Scientist: The site on this IrrE N-terminal-like domain-containing protein from Eubacteriales is mostly helical, with nonpolar side chains lying among charged ones. A binder has to cover the former without stranding the latter away from water. Ours is an 85-residue minibinder.

The target sequence is: MRDNPIQEKCVLAHEIGHILFPPRPGHARYHSRGFHDLEFNERSTTKATVAQDERLAQDWAITVLMSNVEFNRIMEQEEKMSIPKIAEYFEVEQSFVKDRIAYYRRKEEAAGRKVLRWRDLIKKV

The starting binder is: SKLSRKFIEAILDNLEEMVDEGAGKINFKDFFKKLIKMLEVIKGDPSFNSPDFKMLIRKLKRRKVDSIEDFKEALQEIREFLRSQ

Structure prediction before any mutation:
């Protein structure tokens, strides 16, 4: 048996994210998930909606575990850190760090700032 | 599970930031129900499965939360509980 408290924390944070951002609260839930889900084409639309809901929950989880203040400082500092080092610093899984970097890049792009490439944000391992 | 006090405090800080940014558009009654659900999930962790934490949740469920001030008072009660542990 492996006791993996970092993984357990990450899974729990994502589950809590779904409490805040449940799949399509309100109007769209019946349209996407079964009300008209009779063909693969409708399933494609449903899959896009499910993927969006997963992203919202994950975006919440990663920003709670890796605050904007600390994470943006790391992305913007001159001396770059590797993904494993960032994951160790925040005590999260490396996949969560990757999601957090993607989130940072989306927010920079939405703000109209030039989004740096991955090699410009992190140190290669 | 090794959930830490710092993890819960980070959640509370994030929720407070969300309500500060969206105060005019948030249904605080519904948002408070979500907070209660989060605490119920956290209660499942052995570190927080205690009579005192269960009592905290019961006490919070009796609150009327209709405003940002009400919500923040509830957050403060949780923070004080965490400090006392």
């Amino acid at each position: 048996m492996r006791d993996n408290p970092i993984q357990e924390k990450c899974v729990l944070a994502h589950e809590i994210g779904h409490i805040l951002f449940p799949p399509r609260p309100g109007h769209a839930r019946y349209h996407s998930r079964g009300f008209h889900d009779l063909e693969f084409n409708e399933r494609s639309t449903t899959k896009a909606t499910v993927a969006q809901d997963e992203r919202l929950a994950q975006d919440w989880a990663i920003t709670v575990l890796m605050s904007n203040v600390e994470f943006n400082r790391i992305m913007e500092q001159e001396e770059k850190m590797s993904i494993p080092k960032i994951a160790e610093y925040f005590e999260v899984e490396q996949s969560f760090v990757k999601d957090r970097i993607a989130y940072y890049r989306r927010k920079e792009e939405a703000a109209g700032r030039k989004v740096l490439r991955w090699r410009d944000l992190i140190k290669k391992v | 599970s090794k959930l830490s006090r710092k993890f819960i405090e980070a959640i509370l800080d994030n929720l407070e930031e969300m309500v500060d940014e969206g105060a005019g558009k948030i249904n605080f009654k519904d948002f408070f129900k979500k907070l209660i659900k989060m605490l119920e999930v956290i209660k499942g962790d052995p570190s927080f499965n205690s009579p005192d934490f269960k009592m905290l949740i019961r006490k919070l469920k009796r609150r009327k939360v209709d405003s940002i001030e009400d919500f923040k008072e509830a957050l403060q009660e949780i923070r004080e509980f965490l400090r006392s542990q």

How do they meet?

Colleague: The structures and binding effects are all computed rather than measured, and may be mistaken. On binder helix 1, Phe7 lies against target Lys9, Leu12, Ala13, Ile16 and Leu65, while Ile11 and Asn14 meet target Trp60. On helix 2, Lys34, Met38 and Ile42 between them cover target Ile16, Ile19 and Leu20.

Scientist: With that design as the running best, what does I11W/N14W/K37W do?

Colleague: It is predicted to be strongly deleterious. Binder Ile11 and Asn14 originally engage target Trp60, the latter by a hydrogen bond, and binder Lys37 rests on target Ile19. With three tryptophans, no reliable binding arrangement emerges. Their bulk may be too much, though none can be singled out.

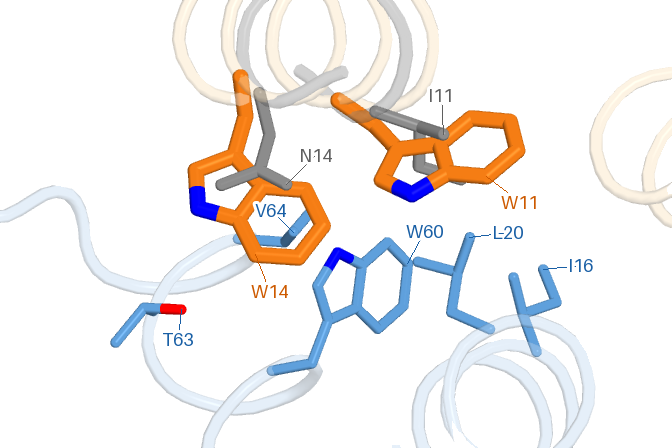
N14W and I11W are overlaid on the earlier pose near target Ile16, Trp60 and Val64, with old side chains gray, new ones orange and target residues blue. Only one of the repeated predictions is pictured each time, with dashes for its possible hydrogen bonds; some don't hold up in repeat predictions, and the text doesn't count them.

Scientist: What about M18I/K34M, one replacement in each of those helices?

Colleague: That is predicted to be very harmful. Binder Met18 only grazes target Trp60, but Lys34 hydrogen-bonds to the backbone of target Ile19, which a methionine side chain cannot do. That loss may contribute, although the variant's placement is too uncertain to tell.

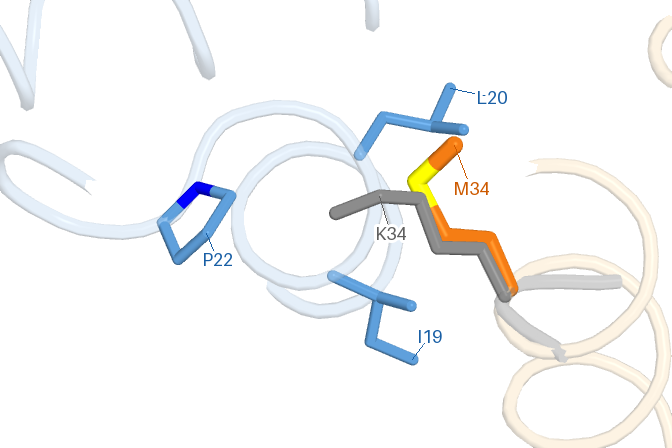
K34M is overlaid on the earlier pose beside target Ile19, Leu20 and Pro22.

Scientist: And A10S/I42H?

Colleague: The pair is predicted to be strongly deleterious, with no dependable pose. Binder Ala10 sits at the fringe near target Val64, while Ile42 covers target Ile16. Both replacements add polarity, which plausibly suits these nonpolar neighbors poorly.

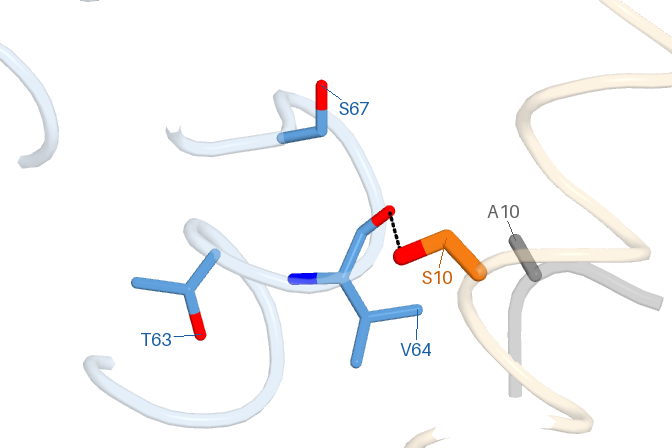
A10S is shown with target Thr63, Val64 and Ser67.

Scientist: How does K34R/V41Y, on helix 2, fare?

Colleague: It is predicted to be beneficial and becomes the running best. Binder Val41 scarcely reaches target Leu12, Ile16 and Ile19, whereas the larger tyrosine lies against them. Arg34 moves the backbone hydrogen bond from target Ile19 to Leu20 and reaches Pro22. Binder Met18 and Phe31 also pick up target Phe21, though Lys37 leaves target Ile19. Fuller nonpolar coverage is a likely explanation, but the replacements share the credit.

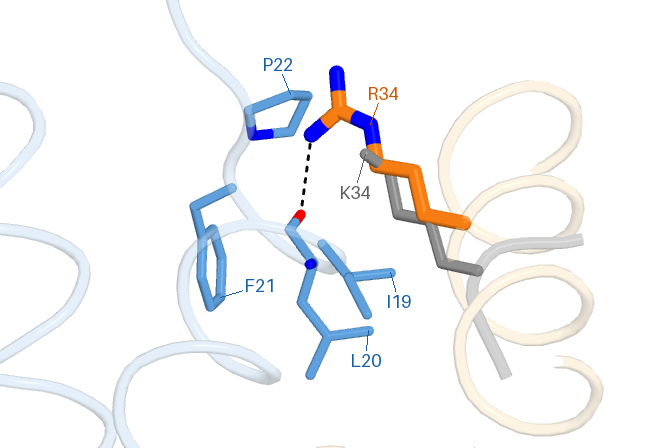
K34R is shown with target Ile19, Leu20, Phe21 and Pro22.

Scientist: What comes of F7M/A10V, on helix 1?

Colleague: This step is predicted to be harmful. In the running best, binder Phe7 contacts target Ala13 and Leu65; methionine keeps Ala13 and trades Leu65 for Lys9 and Leu12. Binder Val10 now meets target Val64. These contacts offer no clear reason for the decline.

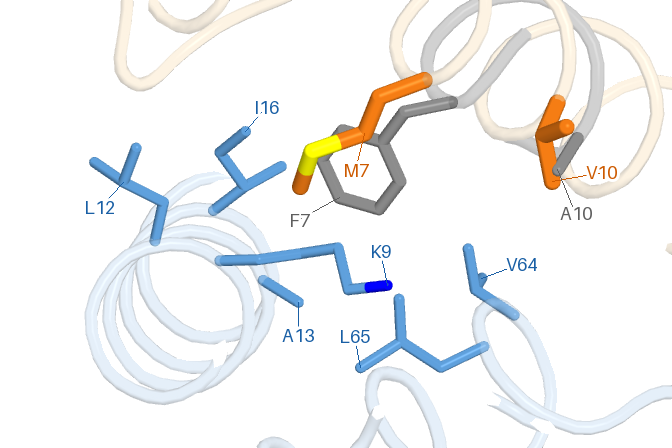
F7M and A10V appear with target Lys9, Leu12, Ala13, Val64 and Leu65.

Scientist: What about A10D/N14E/Y41F?

Colleague: It is predicted to be deleterious. The binder shifts, and its Glu14 forms a salt bridge with target Arg33 in place of the hydrogen bond to Trp60. Binder Phe41 retains the tyrosine's nonpolar partners, while Asp10 finds no stable partner. The new charge pair apparently does not make up for the other changes.

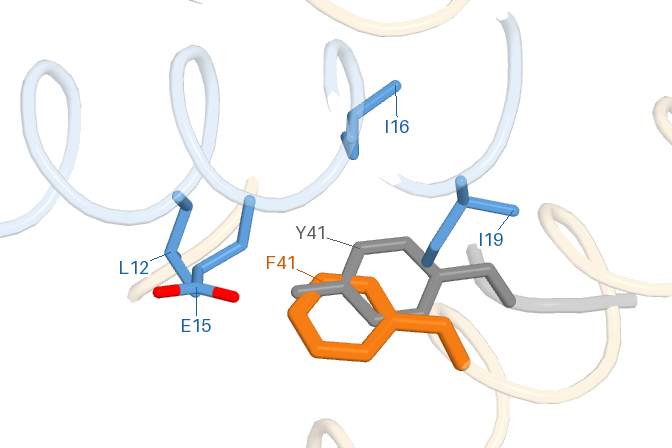
Y41F is shown with target Leu12, Glu15, Ile16 and Ile19.

Scientist: And K2E/L3R/A10I, toward the binder's amino terminus?

Colleague: That is predicted to be very harmful, leaving the pose unresolved. Binder Lys2 lies against target Glu8 and Leu12, and Leu3 shares that leucine. Glu2 might repel target Glu8, and Arg3 puts charge at a nonpolar contact. The effect of enlarging Ala10 cannot be separated from these.

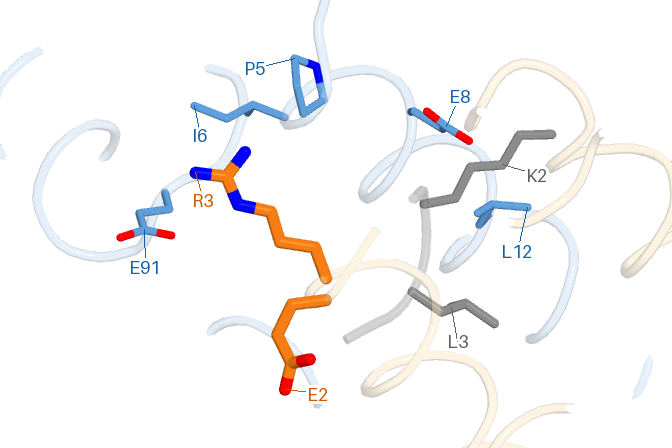
L3R and K2E appear with target Pro5, Ile6, Glu8, Leu12 and Glu91.

Scientist: What does F7L/M18Y/D45I do?

Colleague: It is predicted to be helpful, and all three replacements join the running best. Binder Leu7 contacts target Lys9, Leu12 and Ala13, giving up Leu65. Tyr18 keeps target Phe21 and adds Tyr30. In a binder loop, Ile45 reaches target Leu12, where aspartate has no lasting contact. The pose shifts, with binder Leu3 moving from target Leu12 to Pro5 and Ile6. The gain may come from extending nonpolar and aromatic contact at both ends of the site.

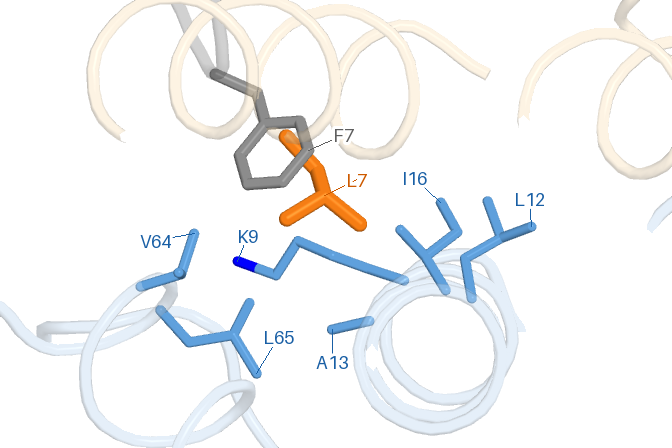
F7L is shown with target Lys9, Leu12, Ala13 and Leu65.

Scientist: How about Y18D/K25Q/S47P?

Colleague: The combination is predicted to be deleterious. Binder Asp18 loses target Tyr30 and only brushes Phe21, and the pose moves, taking binder Leu3 off target Pro5 and Ile6. A short carboxylate seems a poor substitute for a ring among aromatics. Loop positions 25 and 47 have no steady partners before or after, but could act indirectly.

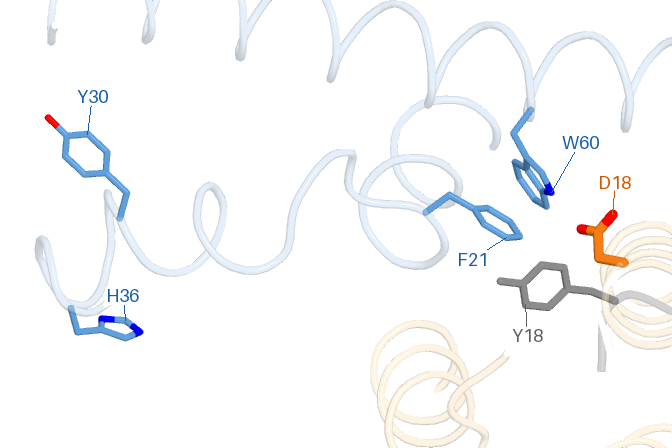
Y18D is shown with target Phe21, Tyr30, His36 and Trp60.

Scientist: And K25E/M38A/Y41L?

Colleague: This is predicted to be harmful. Shortening binder Met38 to alanine loses target Leu20, and leucine at 41 no longer reaches target Ile16. Binder position 25 remains unengaged. Despite some contacts gained elsewhere, helix 2 probably covers the nonpolar surface less completely.

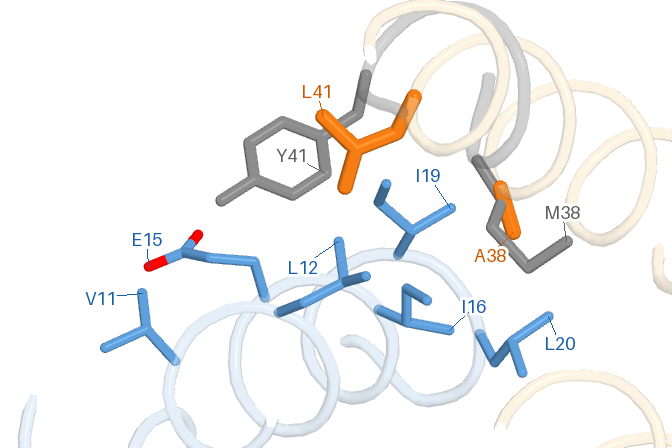
Y41L and M38A appear with target Leu12, Glu15, Ile16, Ile19 and Leu20.

Scientist: What happens with A10L/F31V/R34T?

Colleague: It is predicted to be strongly deleterious. Binder Val31 loses target Phe21, and Thr34 gives up arginine's close contact with target Leu20 and Pro22. Leu10 still only skims target Val64, and binder Asn14 loses its hydrogen bond to target Trp60. The shorter side chains at 31 and 34 seem unable to reach the target's loop.

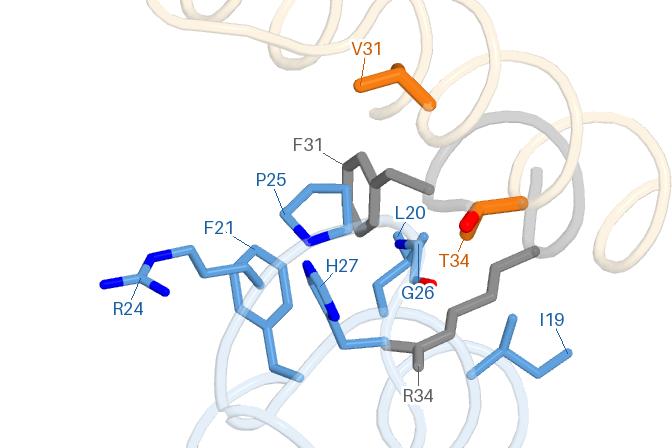
R34T and F31V appear with target Ile19, Leu20, Phe21 and Arg24.

Scientist: What of L7N/E21T/M38K?

Colleague: That step is predicted to be very harmful, and the binder cannot be placed reliably. Its Leu7 normally contacts target Leu12 and Ala13, and its Met38 covers target Ile16 and Leu20. Burying an amide and a charge there would probably cost favorable interactions with water. Binder Glu21 is only marginally near target Arg33 and His36.

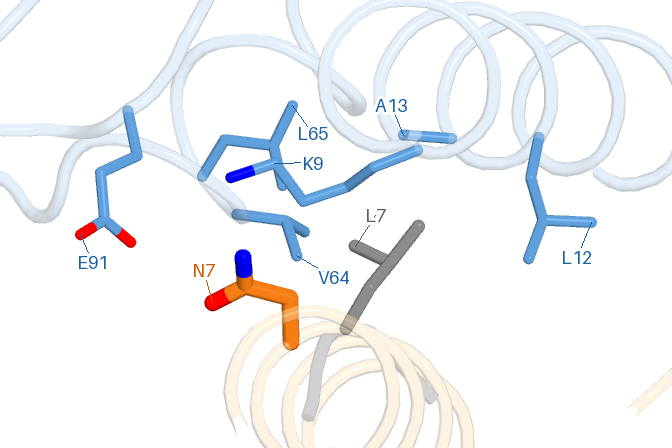
L7N is shown with target Lys9, Leu12, Ala13 and Leu65.

Scientist: How does L7F/G22H compare with the running best?

Colleague: It is predicted to be deleterious. Binder Phe7 regains target Leu65 but loses Lys9 and Leu12, and in the shifted pose binder Leu3 leaves target Pro5 and Ile6. Neither glycine nor histidine at 22 holds a target contact. That hints at a preference for leucine at 7, without isolating it.

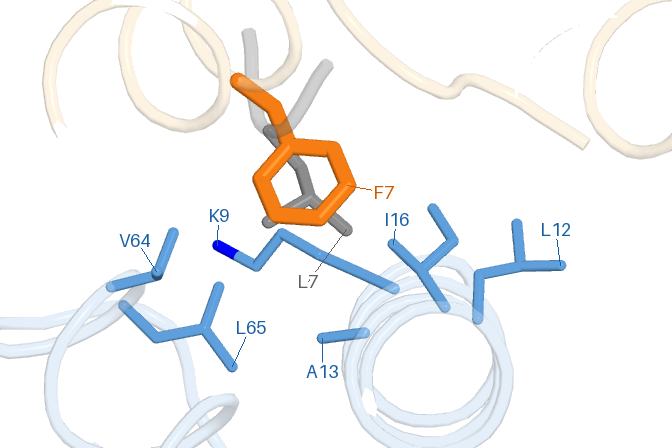
L7F is shown with target Lys9, Leu12, Ala13 and Leu65.

Scientist: And L3E/I11W?

Colleague: Together they are predicted to be severely harmful, with no trustworthy pose. Binder Leu3 sits against target Pro5, Ile6 and Glu91, where glutamate could face repulsion. Binder Ile11 fits between target Ile16 and Trp60, perhaps too tight a space for tryptophan, which would also fit the first step.

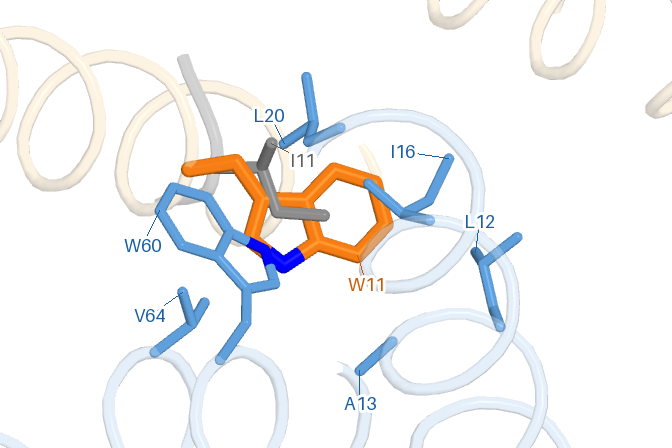
I11W is shown with target Ile16, Leu20, Trp60 and Val64.

Scientist: What does L7K/K37R/Y41H give?

Colleague: It is predicted to be strongly deleterious, and no convincing complex results. Binder Leu7 and Tyr41 both cover target Leu12, so lysine and the smaller, more polar histidine may undermine that patch from both helices. Arginine preserves the charge of binder Lys37, which hardly reaches target Ile19.

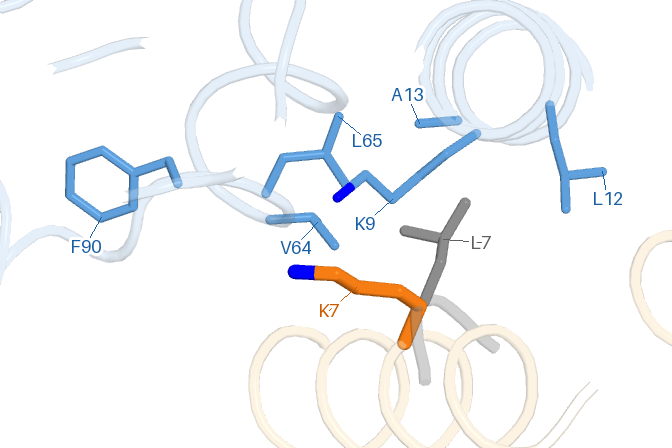
L7K is shown with target Lys9, Leu12, Ala13 and Phe90.

Scientist: How about L7G/I11M/I42L?

Colleague: This is predicted to be very harmful. Binder Gly7 loses target Lys9, Leu12 and Ala13, and the pose shifts. Met11 adds target Ala13 and Val64, Leu42 switches from target Ile16 to Leu12, and Leu3 loses target Pro5 and Ile6. Glycine may both leave a cavity and loosen helix 1, beyond what methionine's reach can offset.

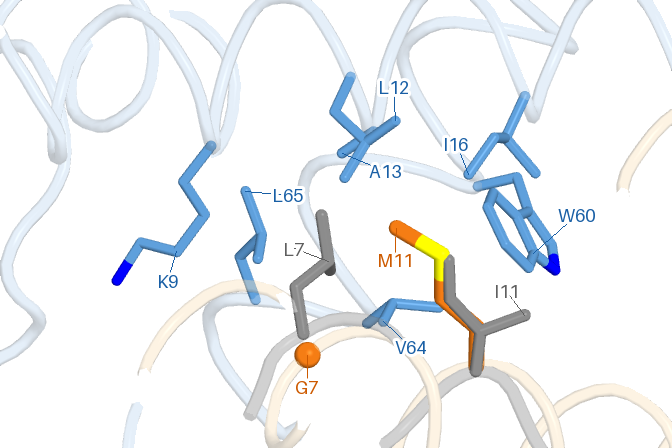
I11M and L7G appear with target Leu12, Ala13, Ile16, Trp60 and Val64.

Scientist: And N14H/F31E/I45T?

Colleague: The set is predicted to be strongly deleterious. Binder His14 lacks asparagine's hydrogen bond to target Trp60 and its contact with Val64. Glu31 gains a salt bridge to target Arg24, but both it and binder Tyr18 lose target Phe21. Thr45 still meets target Leu12. Again, a new charge pair appears insufficient to cover the losses.

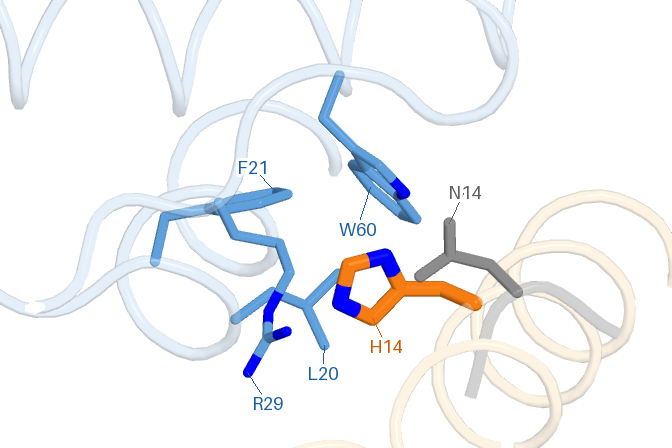
N14H is shown near target Phe21, Arg29 and Trp60, with the old binder overlaid on the new pose.

Scientist: What comes of L3A/Y18M/R34K?

Colleague: It is predicted to be harmful. Binder Ala3 loses target Pro5, Ile6 and Glu91, and Met18 keeps target Phe21 but not Tyr30. Lys34 contacts target Leu20 and Pro22 as arginine does, so the losses along helix 1 are the likelier cause.

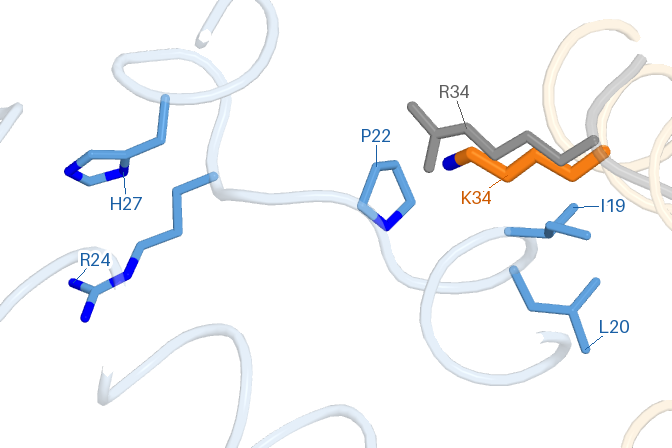
R34K is shown with target Ile19, Leu20 and Pro22.

Scientist: What about S4A/L7F/S84A?

Colleague: That is predicted to be deleterious. Here binder Phe7 keeps leucine's partners and adds target Ile16 and Leu65, while Leu3 loses target Ile6. Ala4 drops serine's glancing contact with target Glu8 and Leu12, and position 84, on helix 4, stays unengaged. The contacts do not readily explain this outcome, though it agrees with the other step containing L7F.

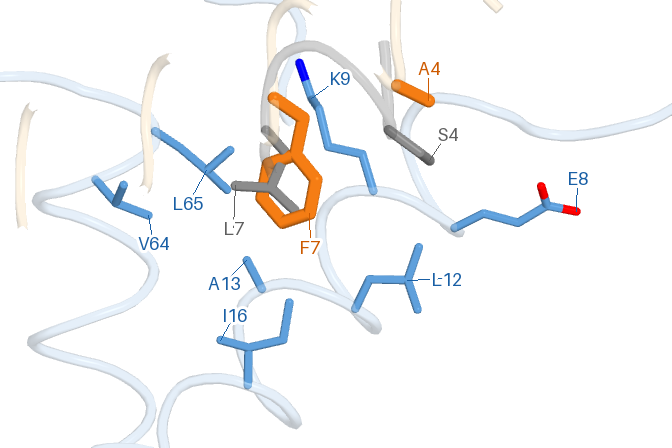
L7F and S4A appear with target Glu8, Leu12, Ile16 and Leu65.

Scientist: Which design is best overall?

Colleague: The one combining K34R/V41Y with F7L/M18Y/D45I. Relative to the start, these replacements are predicted to be strongly beneficial, and the interface is modelled with confidence.

Its sequence is: SKLSRKLIEAILDNLEEYVDEGAGKINFKDFFKRLIKMLEYIKGIPSFNSPDFKMLIRKLKRRKVDSIEDFKEALQEIREFLRSQ

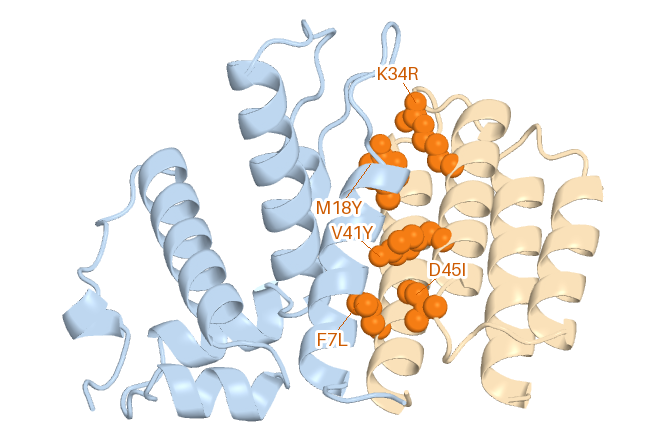
The final complex has the target in pale blue and the binder in pale orange, with side chains that differ from the start as orange spheres.

Scientist: So what does this target want from a binder?

Colleague: The predictions favor broad nonpolar coverage by two helices, although every step combines replacements, so individual preferences are inferences. On binder helix 1, they favor Leu3 against target Pro5 and Ile6, the medium-sized Leu7 against target Lys9, Leu12 and Ala13, and Ile11 between target Ile16 and Trp60. Asn14 supplies a neutral hydrogen bond to that tryptophan, Leu15 covers target Leu20, and the ring of Tyr18 spans target Phe21 and Tyr30.

On helix 2, they favor side chains with reach: Phe31 for target Phe21, the long Arg34 for target Leu20 and Pro22, and Met38, Tyr41 and Ile42 around target Ile16. Tyr41 also covers target Leu12 and Ile19, and Ile45, in the following binder loop, adds nonpolar contact with that leucine.

They disfavor designs that put charged or small polar groups at binder positions 3, 7 or 38, place tryptophan at 11, or shorten the side chains at 3, 18, 31, 38 or 41. They also disfavor designs that gain a peripheral salt bridge while giving up the hydrogen bond to target Trp60.